The target was a fungal protein from the Leotiomyceta that contains an Ecp2 effector domain, and the sequence used may represent just one domain of it.

Target sequence: MLSNLIKLVSMALIGRAMAAPSPINPVMRVCYETETPNQLCYTAPDNIPQDVLVEDVQFIASYLRSYGAQIRTGRLFNMAAADAPDCGEWLVYAHGTAQAIAKHIDNTVNSSVLFADIATTIDGGVGANETQIAASLLGCGTDGGSLGVLVNTANPTYSGSTYPAGYVTSGILIKIVASGA

The binder was a nanobody of 126 residues.

Starting sequence: EVQLVESGGGLVQPGGSLRLSCAASGRTFSIFFMAWFRQAPGQEREFVAGIRVSTGRTLYADSVRGRFTNSRDNSKNTLYLQMNSLRAEDTAVYYCAALESIYGGQLLKAENFDYWGQGTLVTVSS

Here is the predicted structure of the unmutated complex.
Amino acid sequence: MLSNLIKLVSMALIGRAMAAPSPINPVMRVCYETETPNQLCYTAPDNIPQDVLVEDVQFIASYLRSYGAQIRTGRLFNMAAADAPDCGEWLVYAHGTAQAIAKHIDNTVNSSVLFADIATTIDGGVGANETQIAASLLGCGTDGGSLGVLVNTANPTYSGSTYPAGYVTSGILIKIVASGA
Amino acid sequence: EVQLVESGGGLVQPGGSLRLSCAASGRTFSIFFMAWFRQAPGQEREFVAGIRVSTGRTLYADSVRGRFTNSRDNSKNTLYLQMNSLRAEDTAVYYCAALESIYGGQLLKAENFDYWGQGTLVTVSS
């Protein structure tokens, strides 16, 4: 089993002086699990339920929707592939028992989505009916889960001048996980 | 870093019982979830039972539910697996594993676990 040996090599403090560093064995957690944009609820026994309060998840969605609306054309959340390598997960917002995490799951693209669409991914959208809620991360209840951003492609921001050139709306996964509170 | 040491493996008859222990040492305050995996010859490591450290919530694979009981003594940083009503198909090397990352640990796949013990052999044979 190589993983422990690889982790030990990573602690070797390579390159602090940096004048001519030797190559080192990379020390990174290898992502064997291919995550997809399809809804996955963290239900036992295949997954670790996160034990989040539904109201904390709802708060996160409402907060992110409001944050996104502070900019008239809608605030964008950007994940360039070069900035999110190595299974890195970004904290988007934490509240109470829950946090929203973004993960970049397609290394071939740079991704940008509206915060309003992240909010819809979490709560199903303003005025969501039962089907929309079930398809959102609220549909995973207290277990938490993961889901690719539910993008409103009709939003003019995605074709407007503020949308970054060369970026696409795919490739971002939103997770609801325990905050550790 | 965290070190995990399993004990309690052995030979038992079908229908018998065995109790495995996993002692954790080192930087154990960062551990989010502890689990038992097992590996039979020619098979992938598979999840058996686990426990969320902060809440004590236990999880079980369907194949062991009702027969195995997972527990943890937080004061000793020790994970236990009580195995009852053992069957031939429970024969495997049992591994203790620990997960320190709250973000990457939602899937119960062996490759997602950060620390591993060396394993203890359980043989169920008539």
């Amino acid at each position: 089993m190589l993983s422990n040996l690889i982790k030990l090599v990573s602690m070797a403090l390579i390159g602090r002086a940096m004048a001519a560093p030797s190559p080192i064995n990379p020390v990174m957690r290898v992502c064997y699990e291919t995550e997809t944009p399809n809804q996955l609820c963290y239900t036992a026994p295949d997954n670790i339920p996160q034990d989040v309060l539904v109201e904390d998840v709802q708060f996160i969605a409402s907060y992110l929707r409001s944050y996104g609306a502070q900019i008239r054309t809608g605030r964008l959340f950007n994940m360039a592939a070069a900035d999110a390598p190595d299974c890195g997960e970004w904290l988007v917002y934490a509240h109470g028992t829950a946090q929203a995490i973004a993960k970049h799951i397609d290394n071939t693209v740079n991704s940008s989505v509206l915060f309003a669409d992240i909010a819809t991914t979490i709560d199903g959208g303003v005025g969501a009916n039962e089907t929309q809620i079930a398809a959102s991360l609220l549909g995973c209840g207290t277990d938490g889960g993961s889901l690719g951003v539910l993008v409103n492609t009709a939003n003019p921001t995605y074709s407007g001048s503020t949308y970054p050139a060369g970026y696409v709306t795919s490739g971002i996964l939103i997770k609801i996980v325990a905050s550790g509170a | 870093e965290v070190q995990l040491v399993e004990s309690g493996g052995g030979l038992v008859q079908p229908g018998g019982s065995l109790r495995l222990s996993c002692a954790a040492s080192g930087r154990t305050f960062s551990i989010f979830f502890m689990a038992w995996f097992r590996q039979a010859p020619g098979q992938e490591r598979e999840f058996v039972a686990g426990i969320r450290v902060s809440t004590g919530r236990t999880l079980y694979a369907d194949s062991v539910r009702g027969r195995f009981t997972n527990s943890r003594d937080n004061s000793k940083n020790t994970l236990y697996l009580q195995m009852n009503s053992l069957r031939a198909e429970d024969t495997a090397v049992y591994y203790c594993a620990a997960l320190e990352s709250i973000y990457g640990g939602q899937l119960l796949k062996a490759e997602n676990f950060d620390y591993w013990g060396q394993g203890t052999l359980v043989t169920v044979s008539s």

The site lay mostly in the target's loops: the stretch from A44 to D51, together with Y32, E33, E35, Y42, T97 and A181. Strands supplied K175, V177 and A178. Nanobody residues are numbered sequentially along the chain, not by an antibody scheme. All structures and binding effects described here were inferred by computation, and none was observed in an experiment.

Each round mutated the best design so far, called the parent. The first parent was the starting nanobody, which could not be placed reliably on the target.

Round 1 introduced L108R in CDR3, and predicted binding was weaker. The mutation traded a branched hydrocarbon for a long, positively charged side chain. Neither version had a dependable pose, so no contact could explain the difference, and the mutation was dropped.

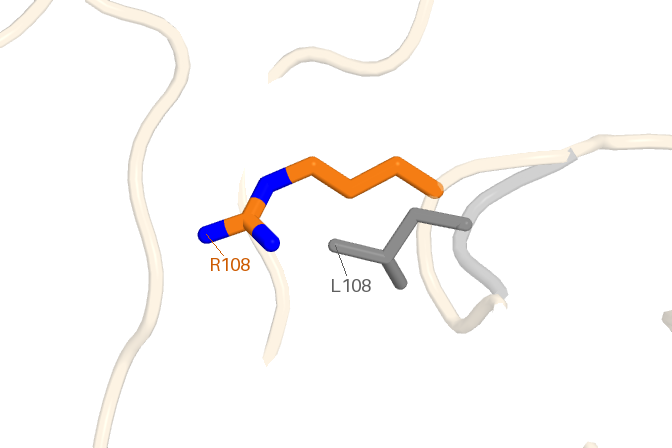
L108R, with the old binder laid onto the new pose and no target residue near enough to draw; close-ups show the old side chain in gray, the new one in orange and target residues in blue. Only one of the repeated predictions is pictured each time, with dashes for its possible hydrogen bonds; only those that persist from model to model count as bonds in the text.

Round 2 tried L108A, which was also predicted to impair binding. Alanine removed most of the side chain without adding charge, hinting that the leucine itself was useful. The binder's placement was still uncertain, and L108 stayed.

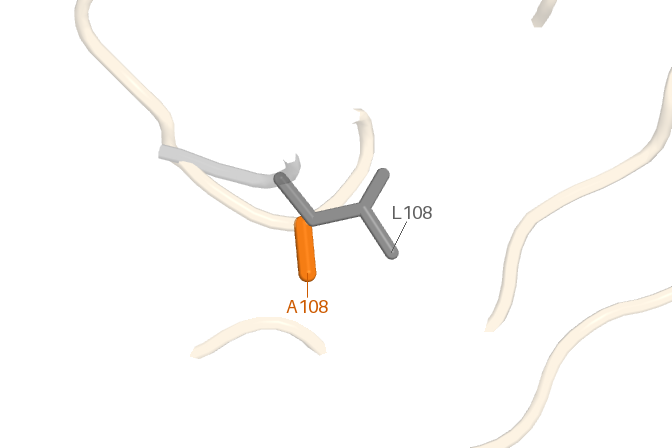
L108A, with the old binder laid onto the new pose and no target residue within drawing range.

In round 3, R52I and S54R were made together in CDR2, and the modelled interface improved greatly. A well-defined pose emerged. I52 rested against the target's P49 and D51, while R54 hydrogen-bonded to the backbone of D51 and lay against T97. Isoleucine offers a nonpolar surface suited to a proline ring, and arginine has the reach to donate hydrogen bonds to an exposed backbone. This round could not divide the credit between them, and both entered the parent.

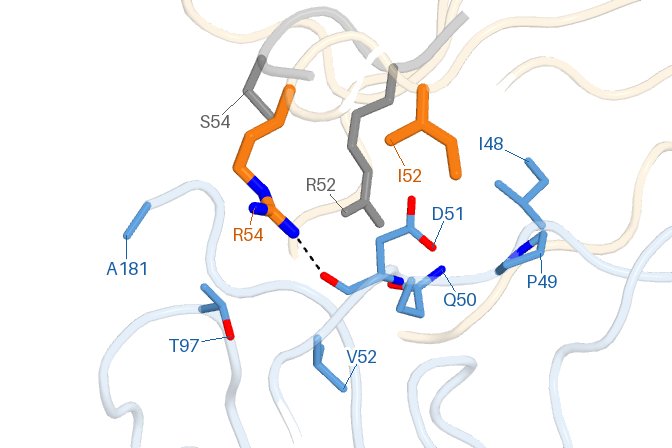
R52I and S54R, with target residues including P49, Q50, D51 and T97.

Round 4 combined I52P in CDR2 with L108K and F113L in CDR3. Predicted binding was much weaker, and the pose became unreliable. In the parent, I52 had covered the target's P49 and D51, F113 had grazed I48, and L108 had nestled against P45, N47 and I48 while forming a backbone hydrogen bond with D46. Proline may have distorted CDR2, and lysine was probably a poor partner for the nonpolar P45 and I48, but neither effect was isolated. The set was discarded.

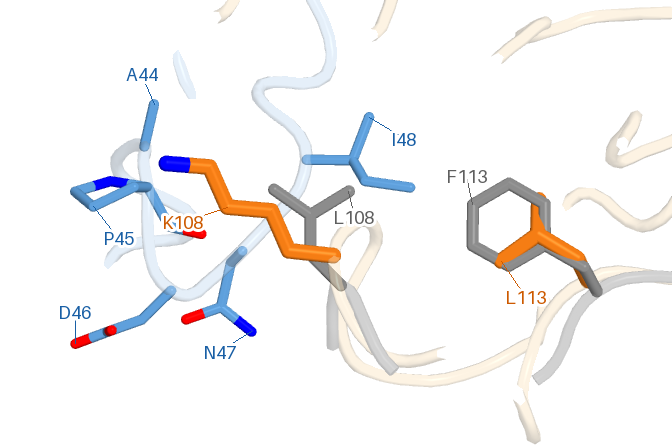
L108K and F113L, with the variant laid onto the earlier pose beside target residues A44 to I48.

Round 5 made F32K in CDR1, and the modelled interface improved. F32 had lain against the target's I48, Q50 and A178, whereas the lysine made no lasting contact. The pose shifted, bringing the binder's I52 and I102 onto I48 and letting R54 hydrogen-bond to the backbone of Q50. The binder's Q106 lost a backbone hydrogen bond with I48, and its D114 lost a salt bridge with the target's R29. Removing the ring may have allowed a better overall fit, showing that a residue in contact is not always an asset. K32 was kept.

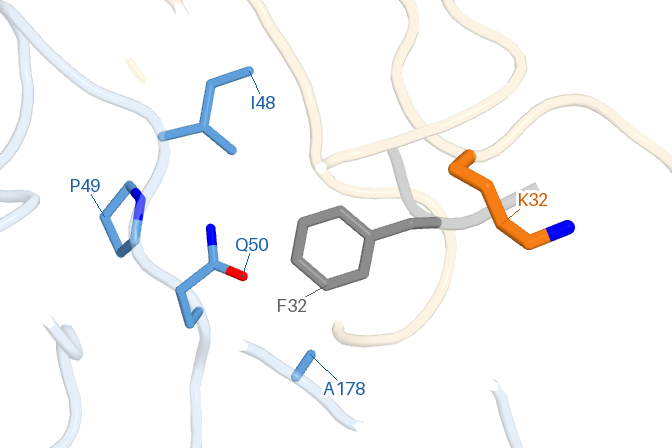
F32K, with target residues I48, P49, Q50 and A178.

With Y103R and Q106M, both in CDR3, round 6 gave stronger predicted binding. Neither tyrosine nor arginine at 103 held a consistent contact, and M106, like the glutamine before it, only brushed the target's D46, N47 and I48. The gain appeared next door, where the backbone of the binder's G104 hydrogen-bonded to the target's K175. The pair may have acted by adjusting the loop, and both were carried forward.

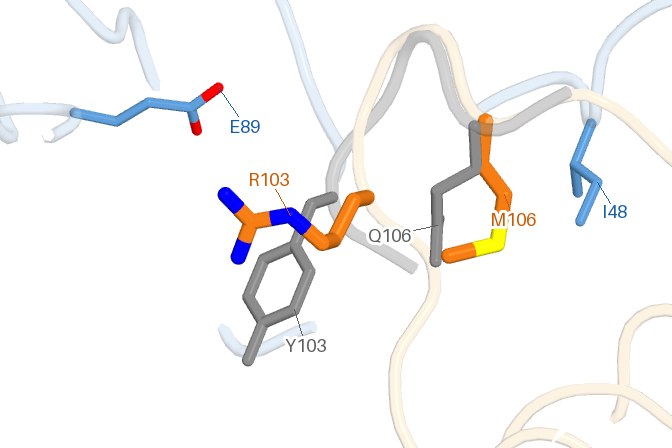
Q106M and Y103R, with target residues I48 and E89.

Round 7 tested F29S in CDR1, and predicted binding was essentially unchanged. Neither the aromatic ring nor the small hydroxyl side chain engaged the target consistently, which fitted a position outside the interface. The parent kept F29.

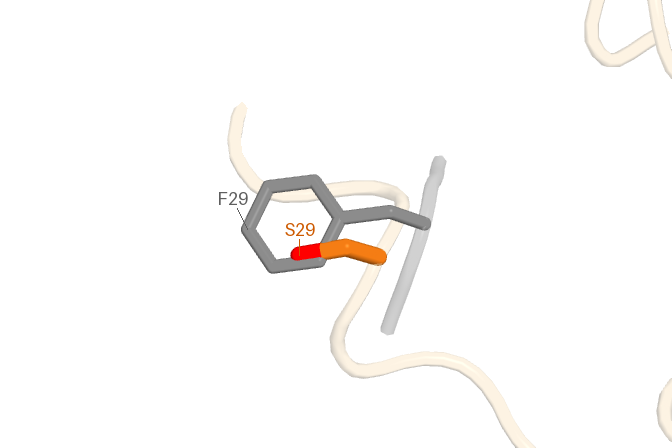
F29S, with no target residue close enough to appear.

In round 8, S101N in CDR3 left the modelled interface about as good as before. Serine and asparagine both made only glancing contact with the target's A181. One small polar residue apparently served as well as another at this edge, and S101 remained.

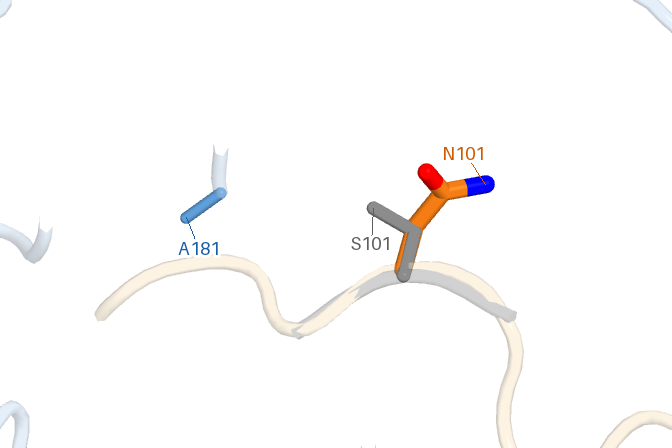
S101N near the target's A181, with the old binder laid onto the new pose.

Round 9 brought together F33L in CDR1, T55V in CDR2 and L107I in CDR3, with no clear effect on predicted binding. L33 still met the target's I48, and I107 stayed at the fringe near D46 and N47, now grazing E33 too. Valine preserved threonine's contact with the target's D51 but, lacking a hydroxyl, gave up the hydrogen bond. Elsewhere the binder's M106 settled onto I48, while I52 left P49, R57 lost its salt bridge with D143, and G105 lost its hydrogen bond to N47. Gains and losses may have offset each other, and the parent was retained.

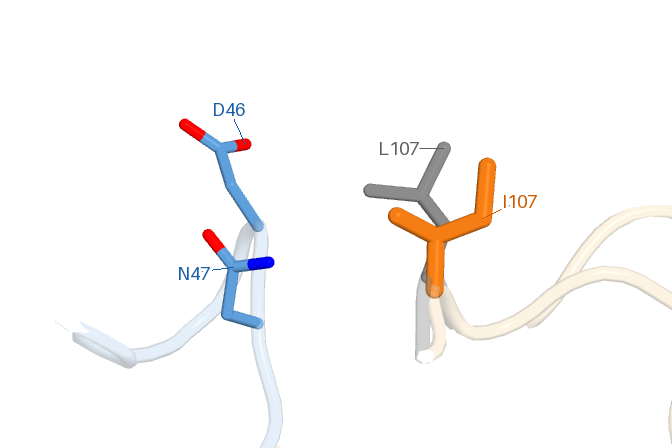
L107I, with target residues D46 and N47.

Round 10 made R57K and L59T in CDR2 along with G105F in CDR3, and the modelled interface deteriorated sharply. R57 had touched the target's P49 and formed salt bridges with D51 and D143, but lysine merely leaned on D51. T59 only skimmed A44 and P49, where leucine had sat firmly on P49. F105 reached the target's T34, E35 and L40, but the glycine's backbone hydrogen bond to N47 was gone.

The pose also moved. The binder gained contacts from R54 to S179 and from I102 to Q50 and A181, but lost those from I52 to P49, R54 to Q50, and the hydrogen bond from T55 to D51. The new contacts apparently could not make up for a loosened hold on the target loop. No single mutation could be blamed, and none was kept.

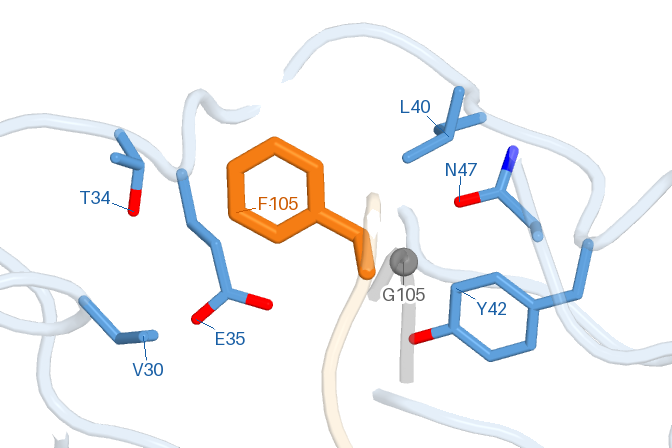
G105F among target residues including T34, E35, L40 and N47, with the old binder laid onto the new pose.

Round 11 restored the original arginine in CDR2 with I52R, and predicted binding weakened. Isoleucine had covered the target's I48 and P49. Arginine instead lay along Q50 and hydrogen-bonded to the backbone of P49 and Q50, while the binder's K109 gained a salt bridge with the target's E33. Because this mutation stood alone, it suggested that nonpolar contact at 52 was worth more than the added polar bonds. I52 stayed.

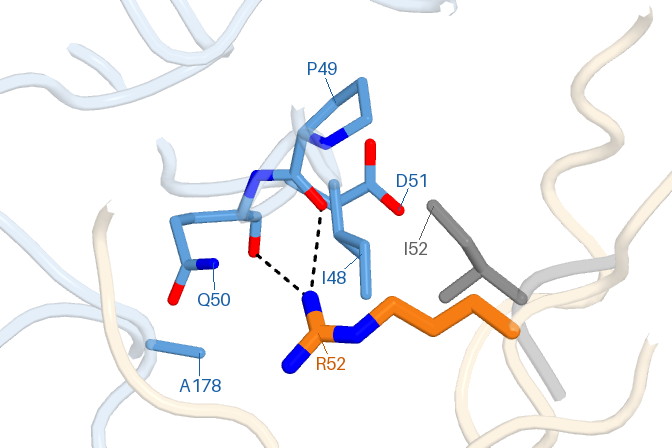
I52R, with target residues I48 to D51 and A178.

L59R, the CDR2 mutation of round 12, was predicted to impair binding severely. Leucine had rested on the target's P49, and with arginine the binder no longer had a trustworthy pose. A large charged group probably could not be accommodated against that nonpolar ring, a reading consistent with the poor result for the set containing polar T59. L59 was retained.

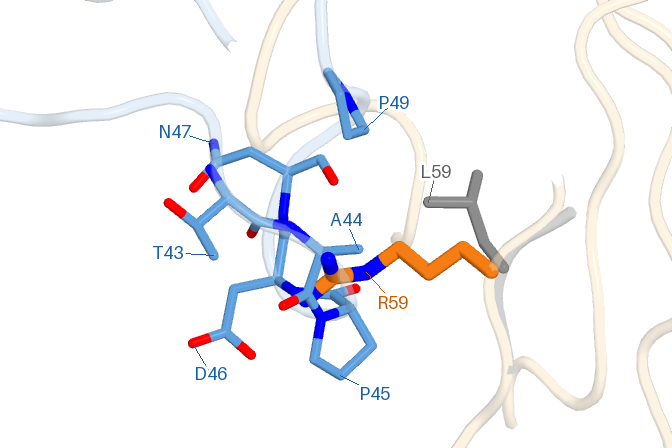
L59R, with the variant laid onto the earlier pose near target residues including A44, P45 and P49.

Round 13 returned to CDR3 with L108Y, and the modelled interface deteriorated. Leucine had contacted the target's P45 and I48. Tyrosine lay against P45 and D46 and hydrogen-bonded to the P45 backbone, but no longer reached I48. As the pose shifted, the binder's L59 gained I48 and I102 gained Q50 and A181, while I52 left P49 and T55 left D51. Since small, charged and aromatic replacements had all fared worse, leucine's size and nonpolar shape seemed to suit this spot, and it stayed.

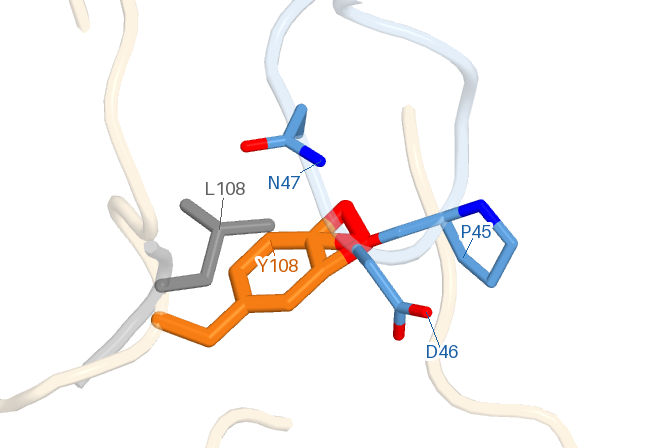
L108Y beside target residues P45, D46 and N47, with the old binder laid onto the new pose.

Round 14 combined F33V in CDR1, T58A in CDR2 and L107R in CDR3, and predicted binding was stronger. The mutated positions changed little in their own contacts: V33 still met the target's I48, position 58 remained unengaged, and R107 only brushed D46 and N47. The binder's M106, however, now lay against I48 and shared a backbone hydrogen bond with it. M106 had also approached I48 in the set containing F33L, so a smaller residue at 33 may have made room, though this was never tested alone. All three mutations joined the parent.

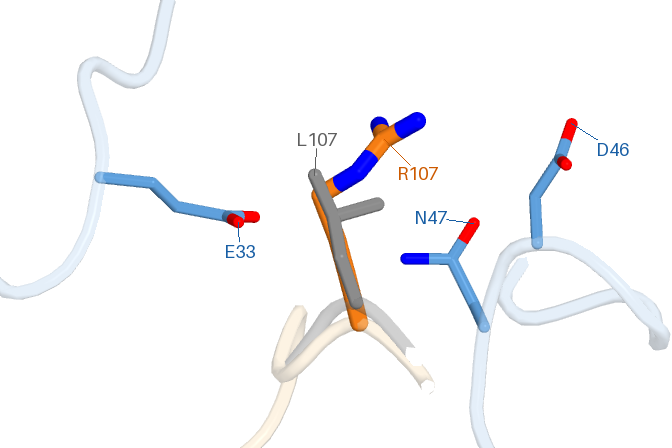
L107R, with target residues E33, D46 and N47.

In round 15, R103L and G104K in CDR3 were together predicted to impair binding. R103 had by then come to rest on the target's Y32, whereas L103 only grazed E89. K104 took over the Y32 contact, but the glycine's backbone hydrogen bond to K175 disappeared. The binder's M106 moved onto Y42, Q50 and V177, both M106 and I102 left I48, and G105 lost its bond to N47. Glycine can adopt backbone angles that other residues resist, so replacing it may have reshaped the loop. The pair was dropped.

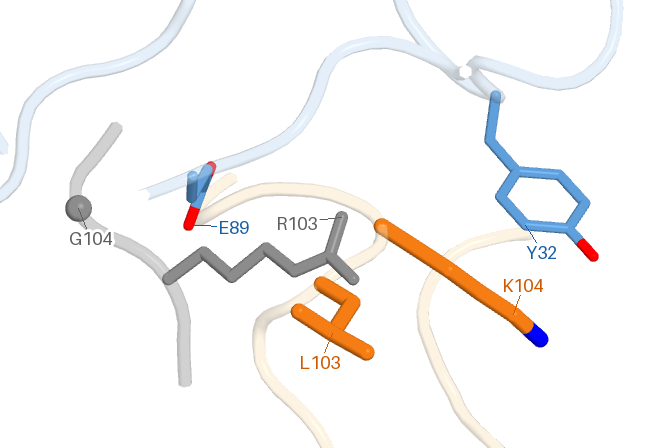
G104K and R103L near target residues Y32 and E89, with the old binder laid onto the new pose.

Round 16 paired R54H in CDR2 with G105Y in CDR3, and predicted binding became much weaker. Arginine had hydrogen-bonded to the backbone of the target's Q50 and D51, while the shorter histidine held no stable contact. Y105 reached the target's E35 and Y42 but gave up the backbone bond to N47. In the shifted pose, the binder's G104 lost K175 and M106 lost its hold on I48. An aromatic residue at 105 had again accompanied a large setback, although never as the only mutation. The parent stood.

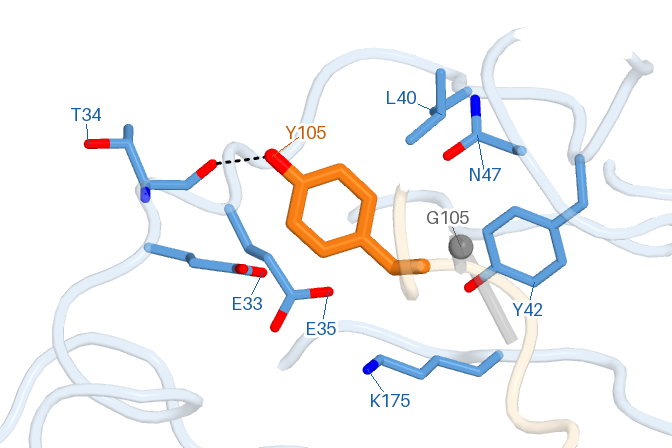
G105Y, with target residues including E35, Y42, N47 and K175.

Round 17 made R57H in CDR2, and the modelled interface improved. Arginine had touched the target's P49 and formed salt bridges with D51 and D143. Histidine gave up those bridges but lay against both P49 and D51 and hydrogen-bonded to D51. Its compact ring may have fitted this part of the loop more closely than a long, flexible side chain, and exposed salt bridges often contribute little. H57 was kept.

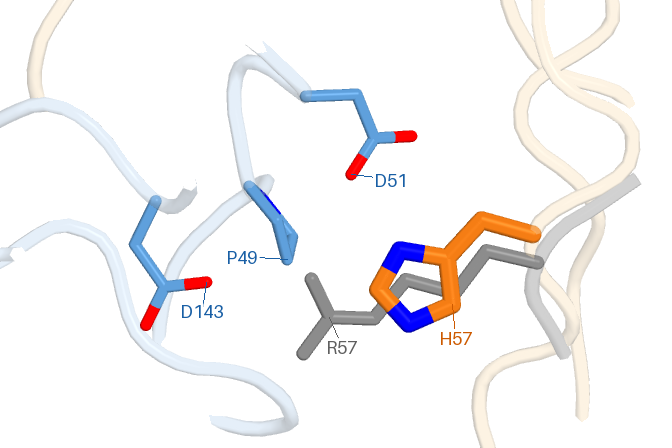
R57H, with target residues P49, D51 and D143.

That design was the best overall, carrying F32K, F33V, R52I, S54R, R57H, T58A, Y103R, Q106M and L107R. Its interface was modelled with confidence, and its predicted binding was far stronger than that of the starting nanobody.

Final sequence: EVQLVESGGGLVQPGGSLRLSCAASGRTFSIKVMAWFRQAPGQEREFVAGIIVRTGHALYADSVRGRFTNSRDNSKNTLYLQMNSLRAEDTAVYYCAALESIRGGMRLKAENFDYWGQGTLVTVSS

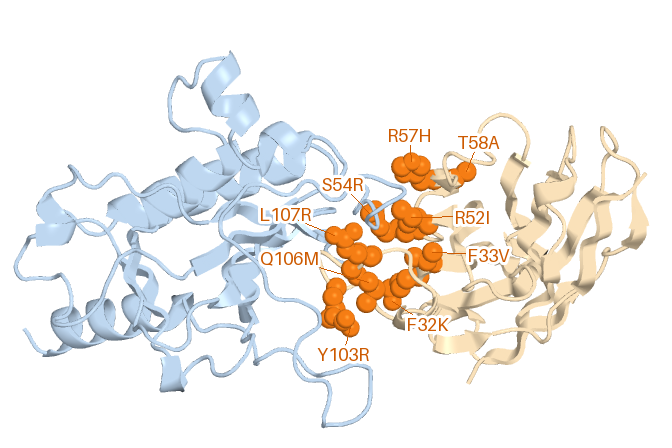
The whole final complex, with the target in pale blue, the binder in pale orange and side chains that differ from the start as orange spheres.

The predictions favored a binder that gripped the target's A44 to D51 loop with both CDR2 and CDR3. The nonpolar part of that loop called for nonpolar partners: I52 and L59 on P49, I102 and M106 on I48, and L108 on P45 and I48, with the framework's F47 also on P45. The polar end called for hydrogen bonds, from a long donor such as R54 to the backbone of Q50 and D51, and from T55 and H57 to D51. In CDR3, R103 rested on the target's Y32, while the backbones of G104, G105, M106 and L108 bonded to K175, N47, I48 and D46, respectively.

The predictions argued against arginine at binder positions 52 and 59, phenylalanine at 32, and any of the tested replacements for L108. They also favored leaving glycine at 104 and 105, though that evidence came only from combined mutations. Extra hydrogen bonds or salt bridges were generally a poor trade when they cost the binder its close fit around the target's I48 and P49.